# Reading a nanobody interface against a plasmid stabilization protein

The surface this nanobody covers is mostly helical, with a short stretch of strand beside it, and it mixes hydrophobic side chains with acidic ones. It belongs to a plasmid stabilization protein from Hyphomicrobiales, and the sequence shown may be one domain of that protein. Nothing here is measured in a laboratory: all structures and effects on binding are computed.

Target sequence: MIYYLLPRAEEDIEQIGDYLAERSPPAAARLVEAFHEKWLRLTHFPHLGIEREDIMPGIQHVVVADYVALYRVTEEGIEIVRVFHGHRHITAGHL

Starting nanobody: EVQLVESGGGVVQPGGSLRLSCVASRIILKYRLMAWYRQTPGNQRDWLATIFGPRLKIYADSVKGRFTVSRDNAKNTVYLQMNSLRPEDTALYYCRDGQDDYWGQGTLVTVSS

Modelled complex:
């Protein structure tokens, strides 16, 4: 099983990385690596996340540091849909 | 079976430039998180730069403004352009695939008069 990022998720991670790199380049690098380590773990344990049927059928979330990643399990693998800061209220419109 | 191969190291005088290459086999680098590290004898590897996606490039303060990381998807290659080299940049340089934690063998850079 593989993982892949939708374009919006890639953009989310780039924006988070740029923001943190202004304060601490090493911390930004570690955070982006932590995201990818979590994605790899999901390829072994696809249902580790919490189901978010309130947002959309089949959507789950996992937490990495102060961030929430939305994903779903597809026939192709783990699809990373979005990454948000952890206290944001998330609705279908954000997808 | 996956291999990352660094090249482009050599001996250069202070103030000089080198471009390192990291070529991958059996994986596609296009969307991978890739990083450069260096190591001197008796020390841990120092992180230098990270590249992810089309525009995210992050540099350690020690090399910011002197080193540039880039990727050529057609050649499945990541580069480290090193300018304004100093004797303290002398090290064994590695590329790393952060997604699956693959490392290359390293390429030696020596900066001396």
């Amino acid at each position: 099983m593989i993982y892949y990022l939708l374009p919006r998720a890639e953009e989310d991670i780039e924006q988070i990385g740029d923001y943190l790199a202004e304060r601490s380049p090493p911390a930004a690098a570690r955070l982006v690596e932590a995201f990818h380590e979590k994605w790899l773990r999901l390829t072994h344990f696809p249902h580790l996340g919490i189901e978010r049927e309130d947002i959309m059928p089949g959507i789950q979330h996992v937490v990495v540091a102060d961030y929430v990643a939305l994903y779903r399990v597809t026939e192709e693998g783990i699809e990373i849909v979005r990454v948000f800061h952890g206290h944001r209220h998330i609705t279908a419109g954000h997808l | 079976e996956v291999q990352l191969v660094e090249s482009g190291g050599g001996v250069v005088q202070p103030g000089g430039s080198l471009r390192l290459s990291c070529v991958a086999s059996r994986i596609i680098l296009k969307y991978r998180l890739m990083a450069w590290y260096r190591q001197t004898p008796g020390n841990q590897r120092d992180w230098l730069a990270t590249i992810f996606g089309p525009r995210l490039k992050i540099y350690a303060d020690s090399v910011k403004g002197r080193f540039t990381v880039s990727r050529d998807n057609a050649k499945n290659t990541v580069y480290l352009q090193m300018n304004s080299l100093r004797p303290e940049d002398t090290a064994l340089y590695y590329c790393r695939d952060g997604q699956d934690d693959y490392w290359g063998q390293g390429t030696l850079v020596t900066v001396s008069s």

Residues are numbered sequentially along each chain, without an antibody numbering scheme. Every mutation is in the binder. Each step is made on, and compared with, the best design so far, called the reference.

## Step 1: leucine 33 to glutamate

Q: Leu33, in the binder's CDR1, rests against the target's Val32, Glu33 and His36. What happens when it becomes glutamate?

A: The mutation is predicted to be very harmful, and it is dropped. The variant cannot be placed reliably on the target, so its contacts are unknown. A negative charge probably sits badly between the target's hydrophobic Val32 and acidic Glu33.

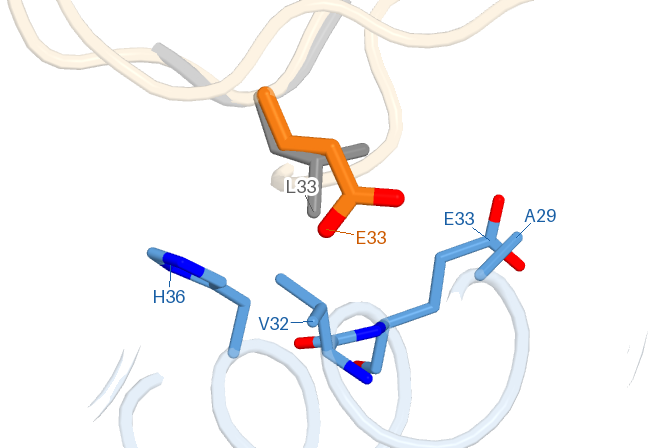
Leucine 33 to glutamate, with the variant laid onto the earlier pose near the target's Val32, Glu33 and His36; in the close-ups, the old side chain is gray, the new one orange and target residues blue. These views use one predicted model apiece and draw its polar contacts as dashes; the text counts only contacts that most of the models share.

## Step 2: phenylalanine 52 to tyrosine

Q: Phe52, in CDR2, touches the target's Glu10, Ile13, Glu14, Val32 and His36. What does adding a hydroxyl to its ring do?

A: This is predicted to be helpful, and the variant becomes the reference. Tyr52 hydrogen-bonds to the target's Tyr3 and Trp39 while lying against Leu5, Ile13 and His36. The likely advantage is that it keeps a ring for packing and also reaches polar partners that phenylalanine cannot satisfy.

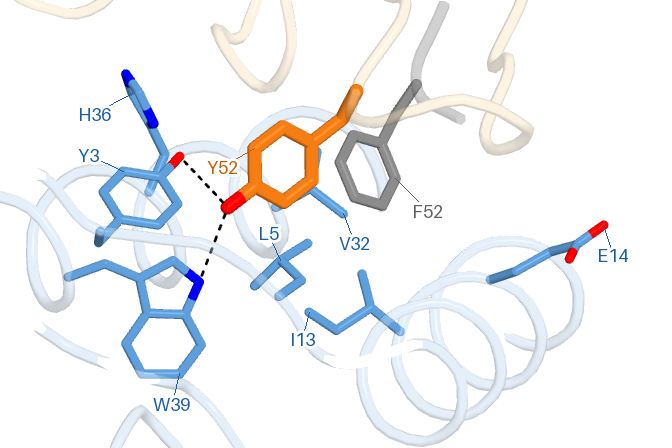
Phenylalanine 52 to tyrosine, with target residues including Tyr3, Leu5, Ile13, His36 and Trp39.

## Step 3: glycine 98 to leucine

Q: Gly98, in CDR3, has no lasting contact with the target. How does leucine fare there?

A: Leucine is predicted to be harmful and is not kept. It only grazes the target's Glu33 and His36. Some packing appears elsewhere, but the binder loses the salt bridge from Arg96 to the target's Glu33, the backbone hydrogen bond from Tyr31 to the target's Tyr3, and the contact of Leu33 with the target's Val32. The added bulk may shift the loops while offering little in return.

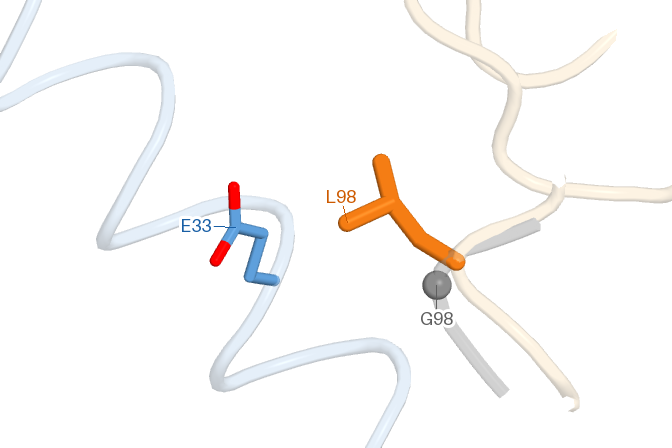
Glycine 98 to leucine, beside the target's Glu33.

## Step 4: leucine 56 to methionine

Q: Leu56, in CDR2, lies against the target's Ile13, Glu14, Gly17 and Val32. What follows from a change to methionine?

A: The prediction is a harmful change, so leucine stays. Met56 keeps the other contacts but misses the target's Gly17, and the binder's Tyr52 comes away from the target's Ile13. Branched leucine probably fits this patch of helix better than a long, flexible chain.

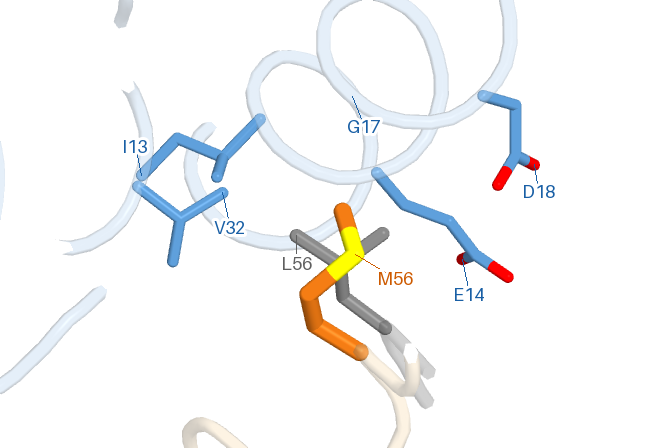
Leucine 56 to methionine, with the target's Ile13, Glu14, Gly17, Asp18 and Val32.

## Step 5: arginine 55 to lysine

Q: Arg55, in CDR2, forms salt bridges with the target's Glu10 and Glu14 and also leans on Glu14. How does lysine compare?

A: Lysine is predicted to be helpful and joins Tyr52 in the reference. Lys55 still leans on the target's Glu14, but both salt bridges are gone, so the contacts do not explain the gain. In general, an exposed salt bridge can be worth little because water competes for both charges.

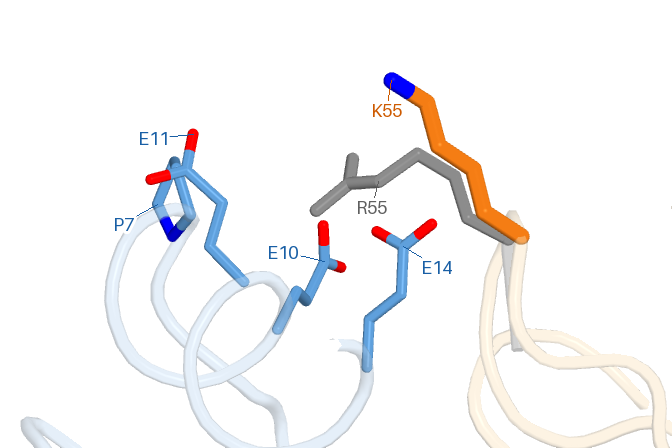
Arginine 55 to lysine, with the target's Pro7, Glu10, Glu11 and Glu14.

## Step 6: leucine 33 to histidine and tyrosine 59 to tryptophan

Q: The binder's Leu33 sits on the target's Val32, Glu33 and His36, while Tyr59, in CDR2, just brushes the target's Pro25. What if they become histidine and tryptophan, respectively?

A: Together they are predicted to be very harmful, and both are discarded. No trustworthy arrangement of the complex emerges. Polar histidine may be a poor substitute for leucine, but its effect cannot be separated from that of the bulky tryptophan.

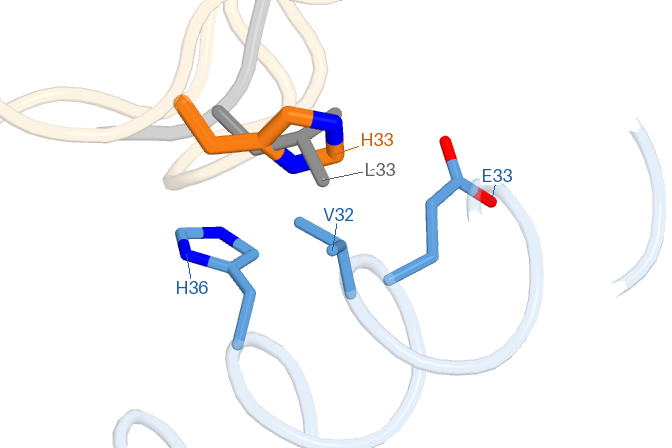
Leucine 33 to histidine, with the target's Val32, Glu33 and His36.

## Step 7: leucine 56 to glycine

Q: In the current reference, the binder's Leu56 touches the target's Gly17 and Val32. What is the effect of removing its side chain?

A: Removal is predicted to be harmful, and the reference stands. Gly56 only skims the target's Glu14. The binder's Tyr52 shifts toward the target's Glu14 and Val32, giving up its hydrogen bond to Tyr3 and its contact with Leu5. As with methionine, this suggests that leucine both covers the helix and helps position the neighboring ring.

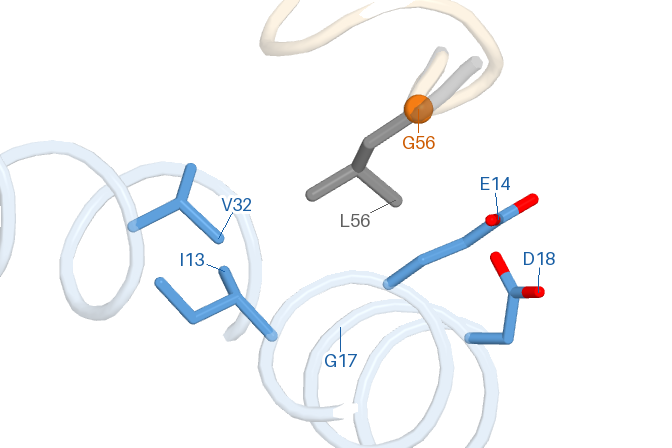
Leucine 56 to glycine, with the target's Ile13, Glu14, Gly17, Asp18 and Val32.

## Step 8: tyrosine 31 to leucine

Q: Tyr31, in CDR1, touches the target's Glu10 and hydrogen-bonds through its backbone to the target's Tyr3. What does leucine do here?

A: The swap is predicted to be harmless, leaving things about level, and is not adopted. Leu31 makes no persistent contact, but the binder's Arg32 now rests on the target's Tyr3, which may offset the loss.

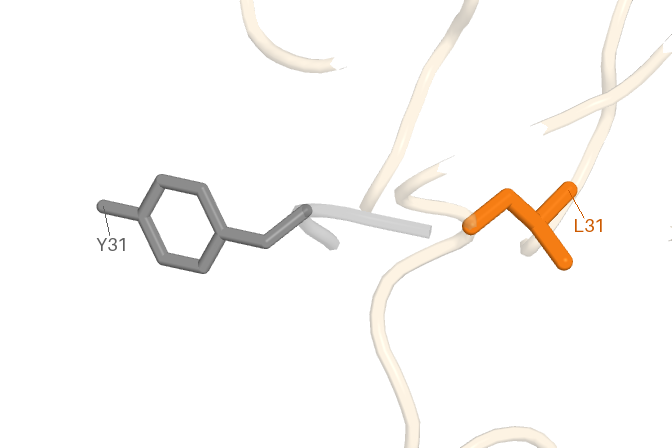
Tyrosine 31 to leucine, with the old binder laid onto the new pose and no target residue near enough to be drawn.

## Step 9: leucine 33 to isoleucine

Q: The binder's Leu33 contacts the target's Val32, Glu33 and His36. How does its isomer, isoleucine, perform?

A: Isoleucine is predicted to be very harmful and is rejected. It reaches the target's Val32 and Glu33 but not His36. Although the binder's Gln99 gains a hydrogen bond to that histidine, its Arg32 loses touch with it, and its Tyr31 and Tyr52 lose their links to the target's Tyr3 and Leu5, respectively. Hydrophobicity alone seems insufficient: branching next to the backbone may be the wrong shape for this spot.

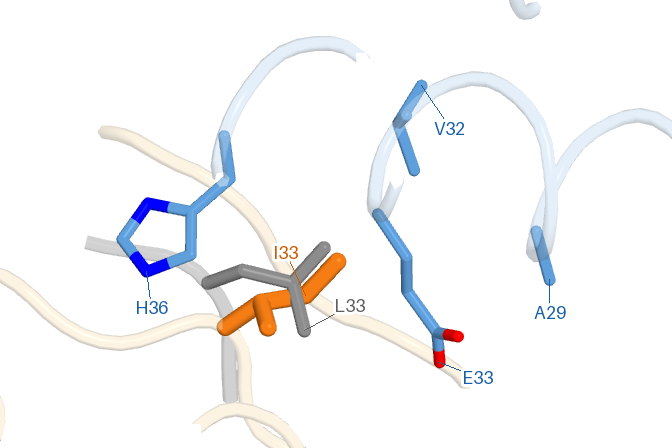
Leucine 33 to isoleucine, with the target's Ala29, Val32, Glu33 and His36.

## Step 10: tyrosine 52 to phenylalanine

Q: The binder's Tyr52 hydrogen-bonds to the target's Tyr3 and Trp39 and touches Leu5, Ile13 and His36. What happens if phenylalanine returns, now alongside Lys55?

A: A very harmful effect is predicted, so tyrosine remains. Phe52 touches only the target's Ile13 and Val32, and the binder's Tyr31 and Arg32 lose their links to the target's Tyr3 and His36, respectively. With only the hydroxyl removed, the result supports the idea that its hydrogen bonds hold the ring in place.

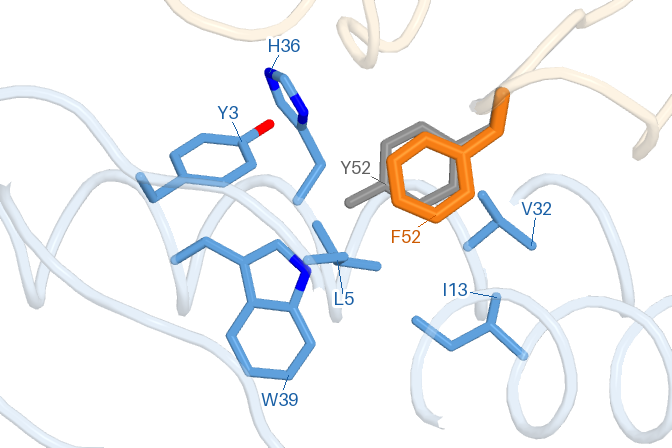
Tyrosine 52 to phenylalanine, with target residues including Tyr3, Ile13, Val32 and Trp39.

## Step 11: tyrosine 31 to histidine

Q: The binder's Tyr31 has a backbone hydrogen bond to the target's Tyr3 and rests on Glu10. What comes of a smaller, polar ring?

A: Histidine is predicted to be harmful and is set aside. His31 scarcely reaches the target's Glu10, the backbone bond disappears, and the binder's Tyr52 leaves the target's Leu5. Leucine lost that bond too without a clear penalty, so the difference may be that no new contact compensates here.

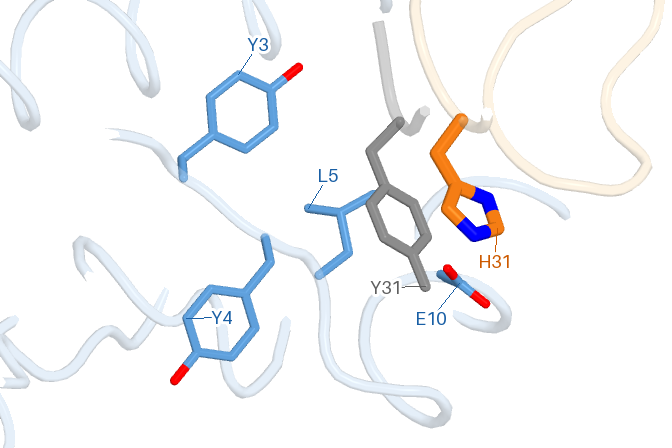
Tyrosine 31 to histidine, with the target's Tyr3, Tyr4, Leu5 and Glu10.

## Step 12: tyrosine 52 to serine

Q: The binder's Tyr52 bonds to the target's Tyr3 and Trp39, with its ring against Leu5, Ile13 and His36. How does a hydroxyl without the ring fare?

A: Serine is predicted to be harmless, with no clear gain, so the reference keeps tyrosine. Ser52 hydrogen-bonds to the target's His36. The binder's Gln99 leaves the target's Leu40 to touch His36 and bond to Tyr3, while the binder's Tyr31 and Arg32 lose contacts. An alternative polar network apparently makes up for the ring, something phenylalanine does not provide.

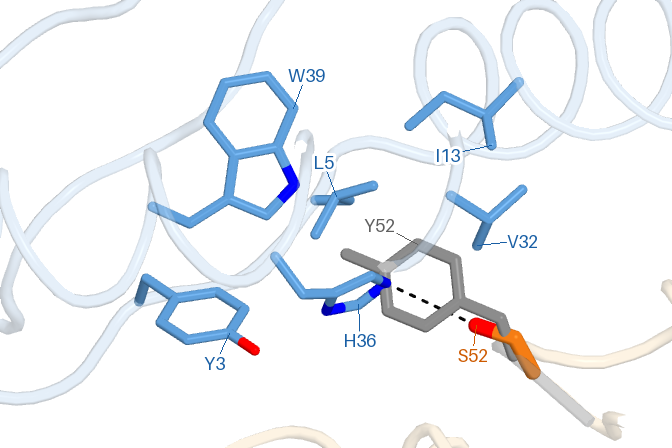
Tyrosine 52 to serine, with target residues including Tyr3, His36 and Trp39.

## Step 13: arginine 32 to tyrosine and glutamine 99 to proline

Q: Arg32, in CDR1, lies against the target's His36, and Gln99, in CDR3, against the target's Leu40. What if they become tyrosine and proline, respectively?

A: The pair is predicted to be helpful, and both mutations enter the reference. Tyr32 keeps the contact with the target's His36, while Pro99 touches the target's Glu37 as well as Leu40. An aromatic ring may suit the histidine, and proline may stiffen CDR3 against the helix. Neither mutation is tried alone, so neither can take the credit.

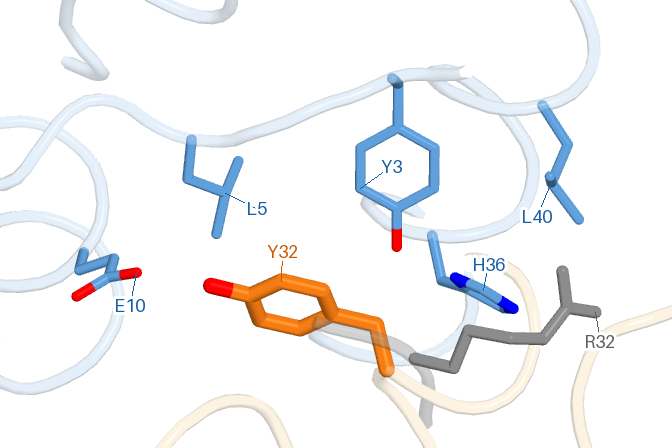
Arginine 32 to tyrosine, with target residues including Tyr3, His36 and Leu40.

## Step 14: lysine 30 to arginine

Q: Lys30, in CDR1, makes no stable contact with the target. What does arginine do in its place?

A: The exchange is predicted to be harmless and essentially neutral, and it is not carried forward. Arg30 finds no stable partner either, which probably explains why swapping one positive side chain for another matters so little.

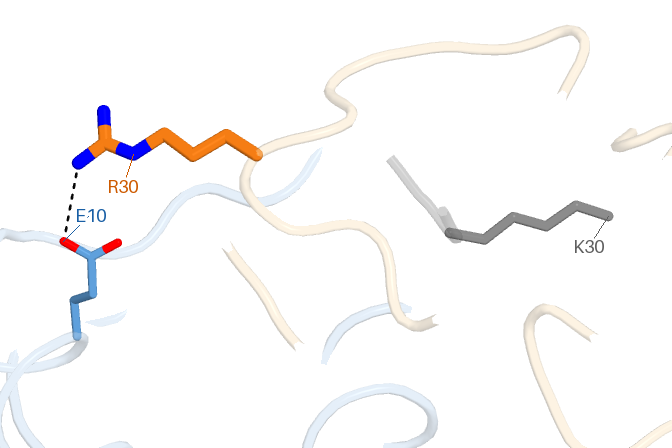
Lysine 30 to arginine, with the old binder laid onto the new pose near the target's Glu10.

## Step 15: glycine 98 to proline and aspartate 100 to serine

Q: In CDR3, Gly98 now grazes the target's His36, and Asp100 has no regular partner. What results from proline at 98 and serine at 100?

A: The reference stays, as the combination is predicted to be harmless but no real advance. Pro98 rests on the target's Glu33 and makes a backbone hydrogen bond to His36, while Ser100 stays out of contact. Compact proline seems easier to accommodate than leucine, though the new contacts bring no evident benefit.

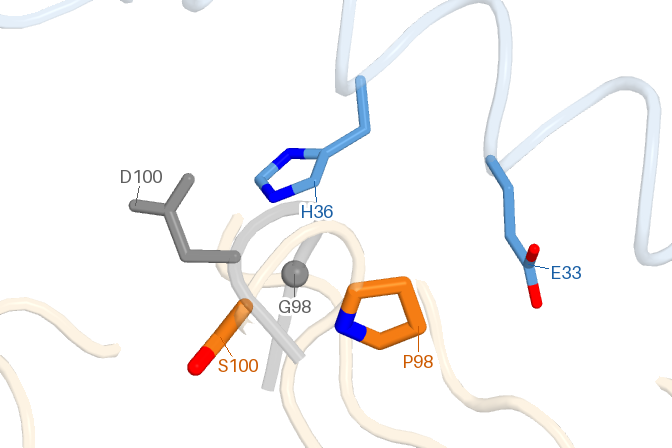
Glycine 98 to proline and aspartate 100 to serine, with the target's Glu33 and His36.

## Step 16: leucine 33 to phenylalanine

Q: The binder's Leu33 still sits against the target's Val32, Glu33 and His36. What does an aromatic ring do there?

A: Phenylalanine is predicted to be harmless, about even with leucine, and is not retained. It touches the same target residues, although the binder's Tyr52 loses its bond to the target's Tyr3, and the binder's Leu56 and Ile58 lose touch with the target's Val32. Like leucine, it is nonpolar and unbranched next to the backbone, which may be what this site requires.

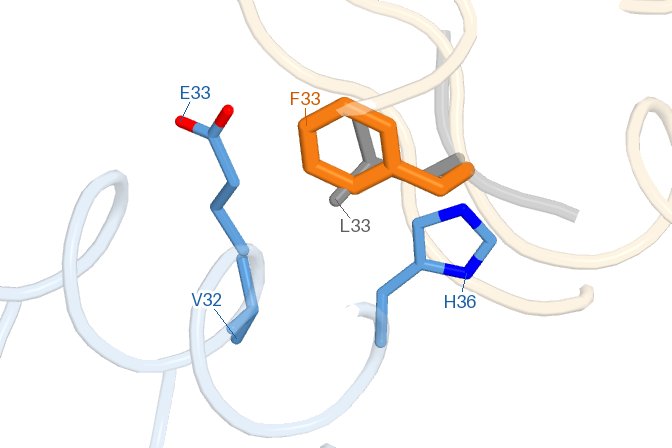
Leucine 33 to phenylalanine, with the target's Val32, Glu33 and His36.

## Step 17: lysine 30 to arginine and glycine 98 to proline

Q: The binder's Lys30 has no lasting target contact, and its Gly98 lightly touches the target's His36. How do arginine at 30 and proline at 98 fare together?

A: This pairing is predicted to be harmless, with little net change, and is not taken up. Pro98 again meets the target's Glu33 and bonds through its backbone to His36. The binder's Arg30 brushes that histidine, and its Asp97 gains a hydrogen bond to it. The contacts do not explain why these additions yield no gain.

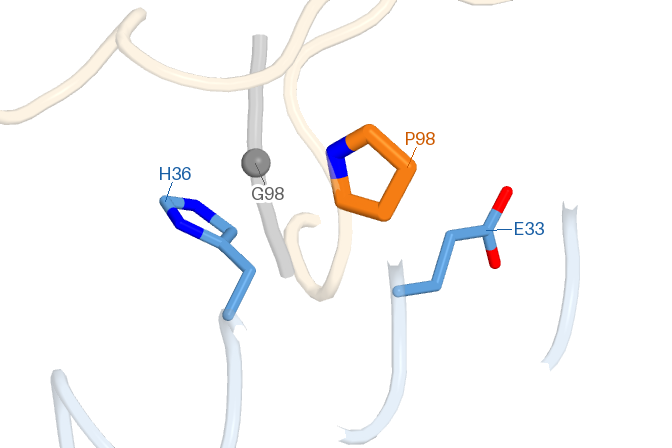
Glycine 98 to proline, with the target's Glu33 and His36.

## The resulting design

The best design overall is the reference from step 13, predicted to be far better than the start and to have a confidently modelled interface. It carries phenylalanine 52 to tyrosine, arginine 55 to lysine, arginine 32 to tyrosine and glutamine 99 to proline.

Final nanobody: EVQLVESGGGVVQPGGSLRLSCVASRIILKYYLMAWYRQTPGNQRDWLATIYGPKLKIYADSVKGRFTVSRDNAKNTVYLQMNSLRPEDTALYYCRDGPDDYWGQGTLVTVSS

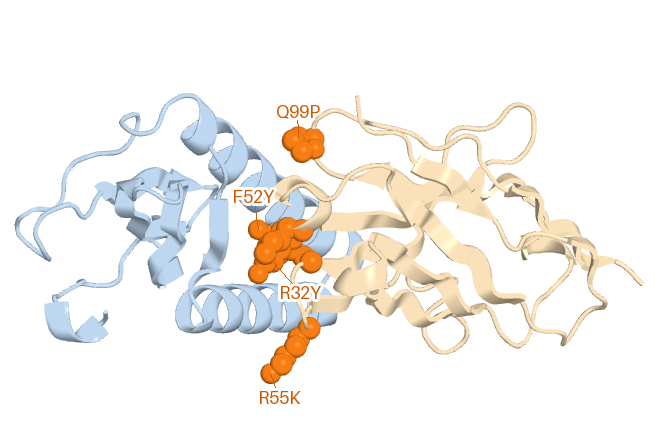
The whole final complex, with the target pale blue, the binder pale orange and the side chains that differ from the start as orange spheres.

## What this target wants from a binder

The predictions favor a well-shaped hydrophobic core with a polar anchor. Binder position 33 suits leucine, or phenylalanine, against the target's Val32, Glu33 and His36. Position 56 suits leucine against the target's Glu14, Gly17 and Val32. At position 52 they favor a hydroxyl: tyrosine reaches the target's Tyr3 and Trp39, and serine does about as well through different bonds.

Around this core, the predictions favor lysine over arginine at 55, and Tyr32 with Pro99 as a pair along the target's His36, Glu37 and Leu40. The binder's Trp47 and Ile58 cover the area around the target's Pro25, and its Arg96 forms a salt bridge with the target's Glu33, though none of these is varied.

The choices to avoid, by these predictions, are glutamate or isoleucine at 33, histidine at 33 combined with tryptophan at 59, phenylalanine at 52, methionine or glycine at 56, histidine at 31 and leucine at 98. Extra contacts do not guarantee a better predicted design, so each mutation should also be judged by what it does to its neighbors.